Substitutions in a minibinder against a bacterial hydrolase

The starting design is a helical minibinder of 82 residues, modelled against the strands and neighbouring helices of bacterial 1,3,4,6-tetrachloro-1,4-cyclohexadiene hydrolase. Every structure here, and every gain, loss or tie, is computed rather than measured.

Target sequence: MTTSFRDKKKFSTVHGKQMAYIEEGTGDPIVFLHGNPMSSYLWRNVMPHLAGKGRLIAPDLIGMGDSDKLDNSGPDSYTFVEHRKYLFALLEQLGVTDNVTLVIHDWGSGLGFHWAHTHPGAVKGIAFMEAIVETRDS

Starting binder: ESLIDELKKIKTLDEFIDFIKKNAGDVDAKFLKSQIKNFDADLVRSIADKYEKEIKKNGDEESEEEKILFLILLIIAALIAN

Predicted structure:
Amino acid sequence: MTTSFRDKKKFSTVHGKQMAYIEEGTGDPIVFLHGNPMSSYLWRNVMPHLAGKGRLIAPDLIGMGDSDKLDNSGPDSYTFVEHRKYLFALLEQLGVTDNVTLVIHDWGSGLGFHWAHTHPGAVKGIAFMEAIVETRDS
Amino acid sequence: ESLIDELKKIKTLDEFIDFIKKNAGDVDAKFLKSQIKNFDADLVRSIADKYEKEIKKNGDEESEEEKILFLILLIIAALIAN
């Protein structure tokens, strides 16, 4: 029987909601932050090539991937503050505290940079790329 | 010439930054450069070689999304070499 991507996910409860994440390896944390409308699936072809290089962690943001959805889906739901509430609690619960490398694709830059700002001294590097894409014809 | 072939020629941090900028377009080169303290070209290439072998084993050439993720992988490799 073939293992699905979901079968690799671990789950933790934060603020009464279950959050899914991929976690592989040991050592210094390398945290992979997807944006909207993606999930940890974004990193499926990156993370294997870092095997043995640290503790790889790729969360699904609340309401995305295999994480729980919020009870209220109105315009006051899934705000930056709400995403921060769940993500930061998860990272604290997982013991992500020091020597952290943050990996941020465009859509996750606000949460990742804010985490770095509120945890001075915890981050040893940020792999951030705003890059987009197309071959330029000029 | 493939991204791997270009990468094989890179020996310095400045060459690496130029390579990322050329292939990713709009990147904050100053910020990226400021974070890499000890550029290890051999480690970056080693990780890139493993990635390329896995992609070829599984199929054809990468999409543009896969290209961007490859470049992020190279940046991660550079940062973990610090």

The binder's fifth helix supplies most of the interface. Its hydrophobic side chains, from Ile68 to Ile80, lie across target residues including Val46, Leu50, Val103, Ala127 and Met129. On the binder's third helix, Phe31 and Gln35 meet target Ile126, while Tyr51 and Glu54 on the fourth rest against target His49.

Does I20Y/I80E weaken the interaction with the target?

Result: Yes, predicted binding is far weaker. Binder Ile20 originally grazes target Met129, and Ile80 leans on target Lys53. The candidate cannot be placed reliably, so although glutamate might seem a natural partner for lysine, nothing supports that pairing here. Either substitution could be responsible.

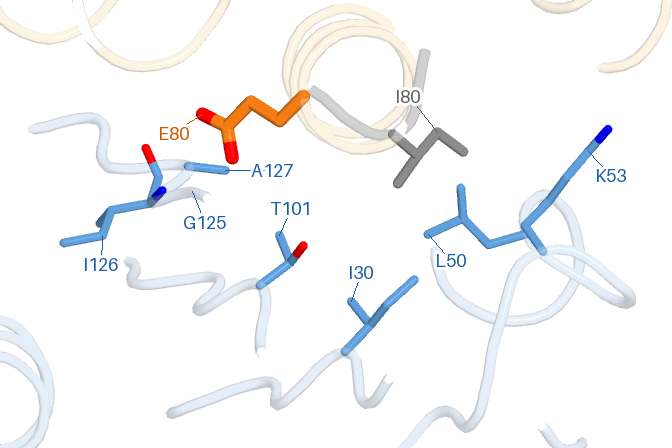
I80E overlaid on the earlier pose near target Ile30, Lys53 and Thr101, with the old side chain gray, the new one orange and target residues blue. Each close-up shows one of several predicted models, with close polar atoms joined by dashes; only those that persist from model to model count as bonds in the text.

Consider I68Q. Does it raise, lower or preserve binding?

Result: It raises predicted binding, and this candidate becomes the running best. Binder Ile68 touches target Met129 and Ile132, whereas Gln68 keeps only Ile132. A polar amide may suit the edge of this target loop, but the contacts alone do not explain the gain.

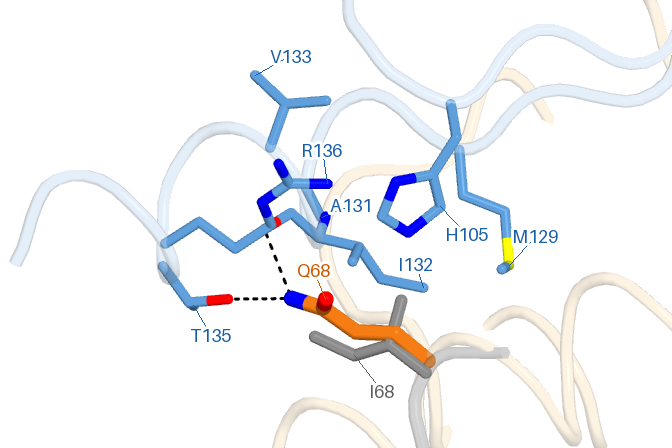
I68Q beside target Met129, Ala131 and Ile132.

Is the I80A candidate at least as good as the running best?

Result: No, it is predicted to fall far short. Binder Ile80 rests against target Lys53, and with alanine no dependable binding arrangement emerges. This end of the helix probably needs more nonpolar bulk than a methyl group offers.

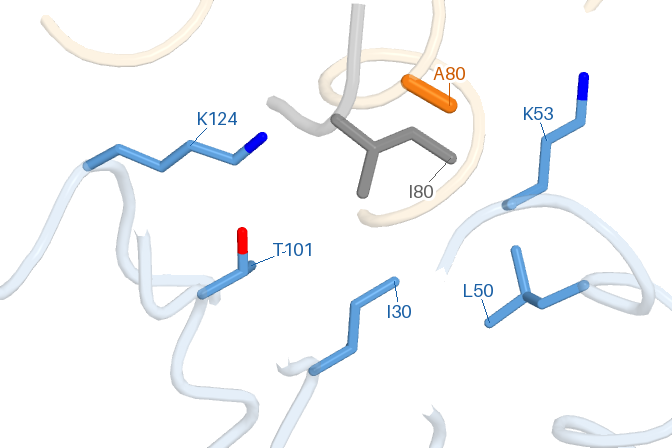
I80A with target Ile30, Lys53 and Thr101.

If the running best acquires K50T/L69N, which way does binding move?

Result: Steeply downward, the prediction says. Binder Thr50 sits more fully against target His49 than lysine does, but Asn69 gives up leucine's contact with target Val46 and only brushes Ile132. The binder shifts, separating its Leu71 from target Met129 and its Ile72 from target His105. That wider loss of packing may be the cause.

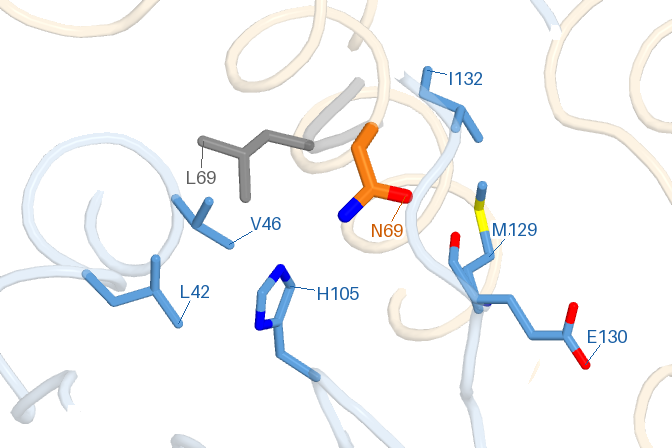
L69N among target Leu42, Val46 and Ile132.

Should I47V/I76Y bind worse than the running best?

Result: Yes, it is expected to bind much worse. Binder Ile47 only skims target His49, while Ile76 nestles against target Leu50 and Val103. The candidate has no trustworthy placement. Tyrosine may be too large and polar for that spot between helix and strand, though its effect is not isolated.

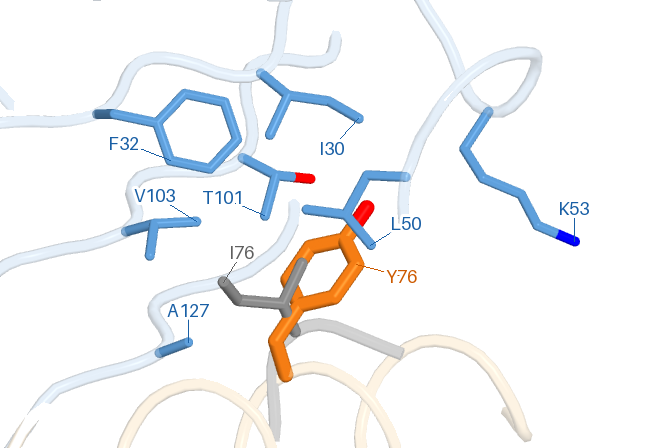
I76Y with target Phe32, Leu50 and Val103.

Does D26W/L79F loosen the binder's hold?

Result: Yes, the modelled interaction weakens greatly. Beforehand, binder Asp26 lies in a loop just touching target Glu130, and Leu79 covers the target strand from Gly125 to Ala127. Afterwards the binder's position is uncertain. Either new aromatic ring could crowd the interface.

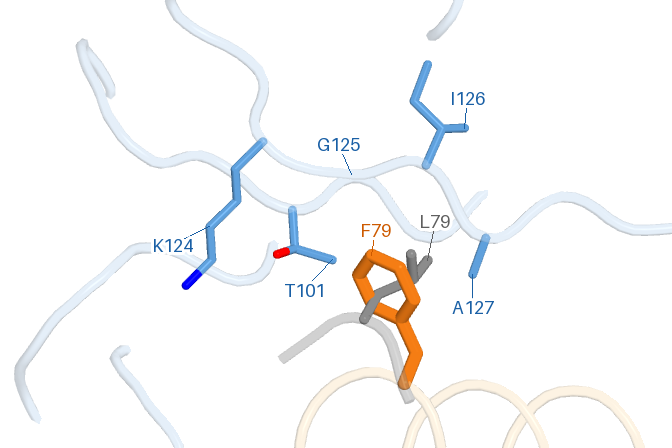
L79F alongside target Gly125, Ile126 and Ala127.

Take I76L/L79G. Does binding rise, fall or hold?

Result: It falls sharply in the prediction. Binder Ile76 normally meets target Leu50 and Val103, and Leu79 meets the strand around target Ile126, but the candidate yields no convincing complex. Glycine removes a side chain and tends to destabilize helices, although altered branching at position 76 may also matter.

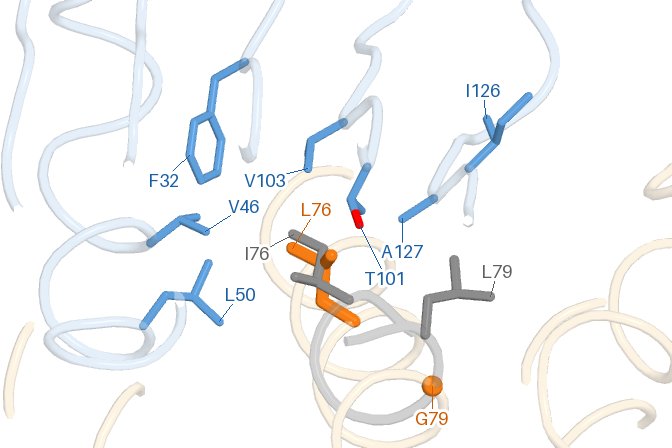
I76L/L79G with target Leu50, Val103, Ile126 and Ala127.

Does L71H/L79K clear the bar set by the running best?

Result: No, its computed binding misses by a wide margin. The binder's leucines contact target Met129 and the Gly125 to Ala127 stretch, respectively, and their replacements leave the placement unresolved. Burying polar or charged groups against these surfaces is probably costly.

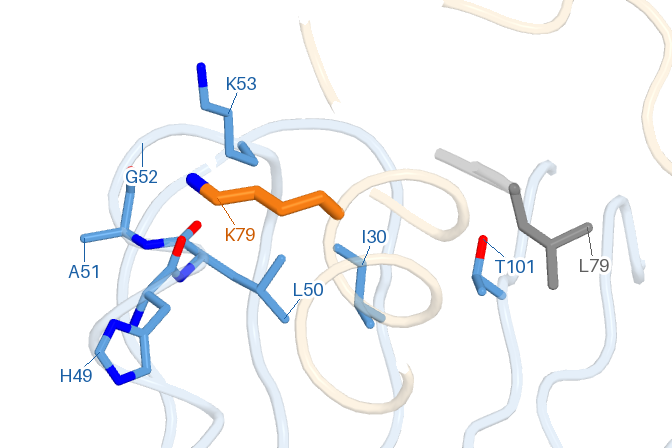
L79K overlaid on the earlier pose, with target His49, Leu50 and Lys53.

Suppose the running best takes on Y51H/I72L. Where does binding go?

Result: Upward, by prediction, and both substitutions carry forward. Binder Ile72 touches target Trp43, His105 and Met129; Leu72 trades His105 for Val103, Ala127 and Phe128. Meanwhile, binder His51 retains little of tyrosine's contact with target His49, and binder Leu79 leaves target Gly125. Leucine's fit against the strands plausibly outweighs these losses, but neither substitution is tested alone.

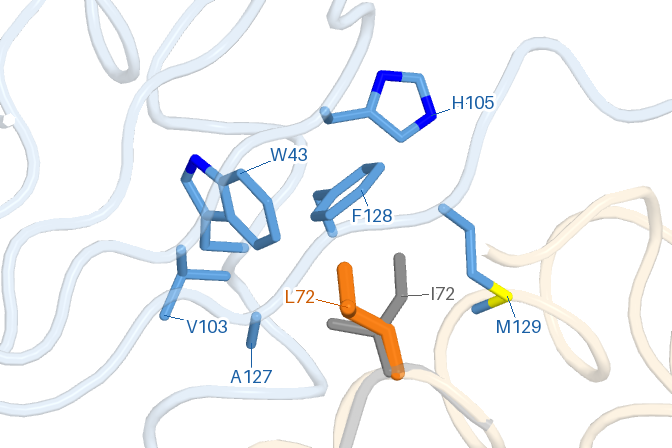
I72L among target Trp43, Val103, Ala127, Phe128 and Met129.

Would L72A bind less well than the running best?

Result: Yes, predicted binding is far poorer, with no reliable placement. Alanine favors helices, but it presumably cannot fill the hydrophobic space that binder Leu72 occupies among target Trp43, Val103 and Met129.

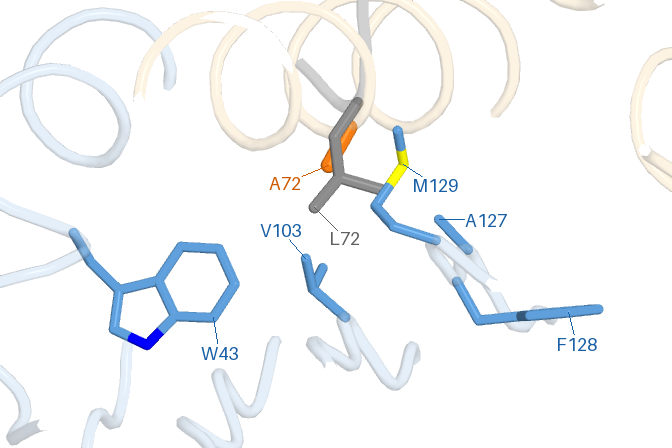
L72A with target Trp43, Val103 and Met129.

Does K22E weaken the interaction?

Result: No, the computed interaction is essentially unaffected. Neither lysine nor glutamate at this position on the binder's second helix makes lasting contact with the target, which likely explains why reversing the charge matters so little. The running best keeps Lys22.

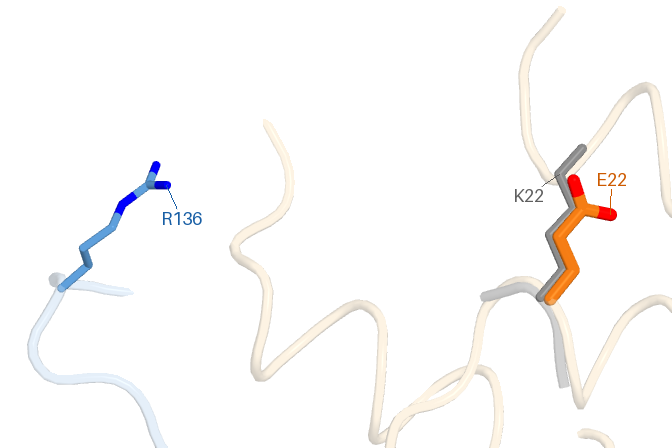
K22E shown with target Arg136.

Consider F31M/L72W. Is binding raised, lowered or preserved?

Result: Lowered substantially, as modelled. Binder position 31 swaps target Ile126 and Phe128 for Phe113. Binder Trp72 keeps target Phe128 and Met129 and adds His105, but loses Trp43, Val103 and Ala127, while binder Leu69 parts from target Leu42. Tryptophan may be too bulky to sit where leucine does, though methionine could share the blame.

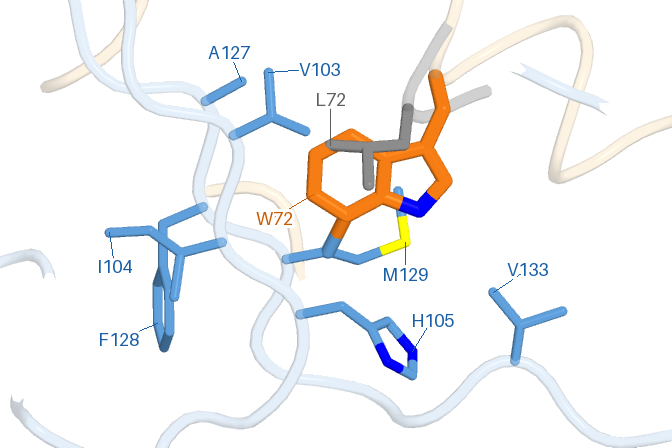
L72W near target Val103, His105, Phe128 and Met129.

Can Q35K match or beat the running best?

Result: No, its predicted binding lags far behind. Binder Gln35 forms a hydrogen bond to the backbone of target Ile126, and the lysine candidate finds no well-defined position. Glutamine's amide can both donate and accept hydrogen bonds, which probably suits this strand better than a charged amine that only donates.

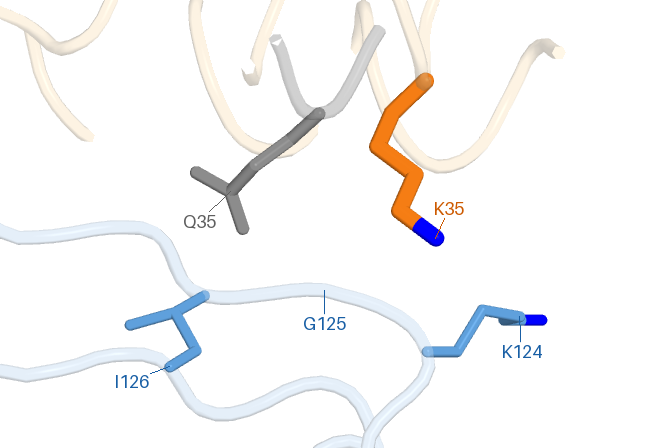
Q35K beside target Lys124, Gly125 and Ile126.

If H51Y/L69E enters the running best, in which direction does binding move?

Result: Upward in the prediction, making this the new running best. Restored binder Tyr51 rests on target His49, which histidine only grazes, and position 69 moves from target Leu42 to Val46. As the binder shifts, its Lys50 exchanges contact with target His49 for a hydrogen bond to the backbone of Pro48. Binder Glu54 reaches target His49, binder Phe31 trades target Phe128 for Phe113, and binder Gln68 releases target Ile132. The gain may come from this overall reseating and cannot be assigned to either substitution.

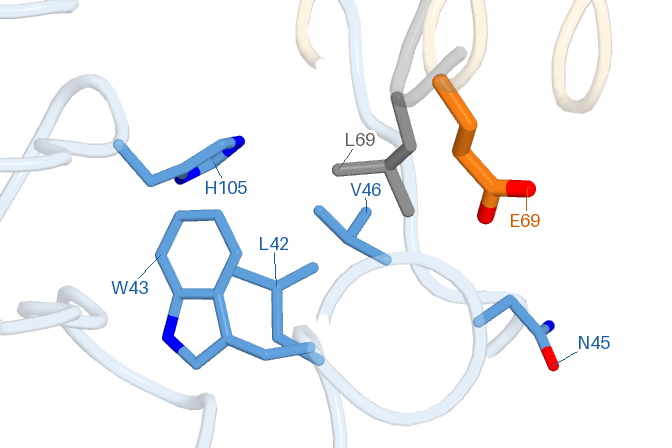
L69E with target Leu42, Trp43 and Val46.

Should we expect L43Y/L79Q to bind worse than the running best?

Result: Yes, it is predicted to be much worse. Binder Tyr43 makes fuller contact with target Lys53 than leucine does, but Gln79 keeps only target Gly125, losing Ile126 and Ala127. The hydrogen bond from binder Lys50 disappears, as do the contacts of binder Gln68 with target Ala131 and binder Leu72 with target Val103. Poorer coverage of the strand is a plausible cause.

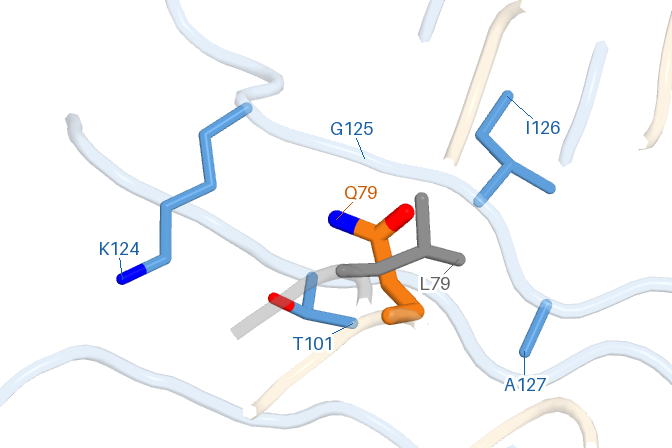
L79Q alongside target Gly125, Ile126 and Ala127.

Does Y51V weaken the binder's grip?

Result: Yes, modelled binding weakens. Both tyrosine and valine touch target His49, so the contact partner does not explain the difference. A broad aromatic ring may cover histidine better, and valine is also less comfortable in a helix.

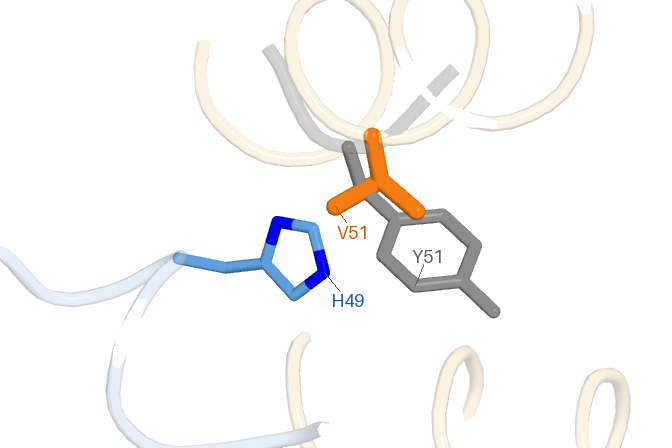
Y51V next to target His49.

The best design overall carries I68Q/L69E/I72L and is predicted to bind far better than the start, with a confidently modelled interface.

Final binder: ESLIDELKKIKTLDEFIDFIKKNAGDVDAKFLKSQIKNFDADLVRSIADKYEKEIKKNGDEESEEEKQEFLLLLIIAALIAN

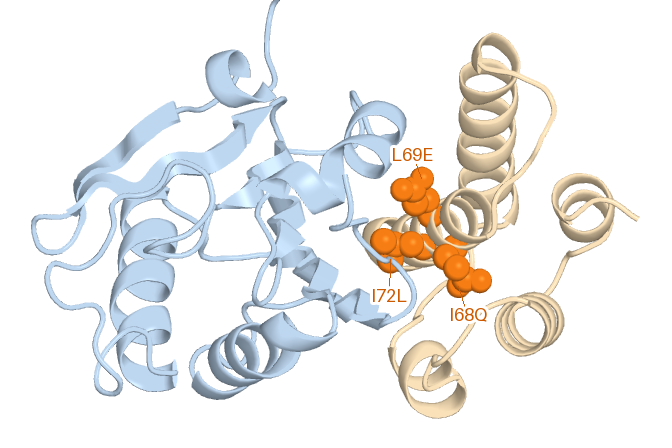
The final complex, with the target pale blue, the binder pale orange and the side chains that differ from the start as orange spheres.

For this target, the predictions favor a helix of medium-sized aliphatic side chains. Binder Leu72, Leu73 and Ile76 cover the patch around target Val46, Leu50 and Val103. Binder Leu79 follows the target strand from Gly125 to Ala127, and binder Ile80 ends up against target Ile30 and Thr101. Alanine at 72 or 80 is very costly on its own. Every candidate altering 76 or 79, or placing tryptophan at 72, also fares badly, though always with a second substitution present.

Around that core, the predictions favor binder Gln35 for its hydrogen bond to the backbone of target Ile126, and aromatic Tyr51 over valine against target His49. Polar side chains have a place early in the fifth helix, with glutamine at 68 and, alongside Tyr51, glutamate at 69. Further along, at 72, 76, 79 and 80, they argue against tiny residues, bulky rings and polar or charged replacements.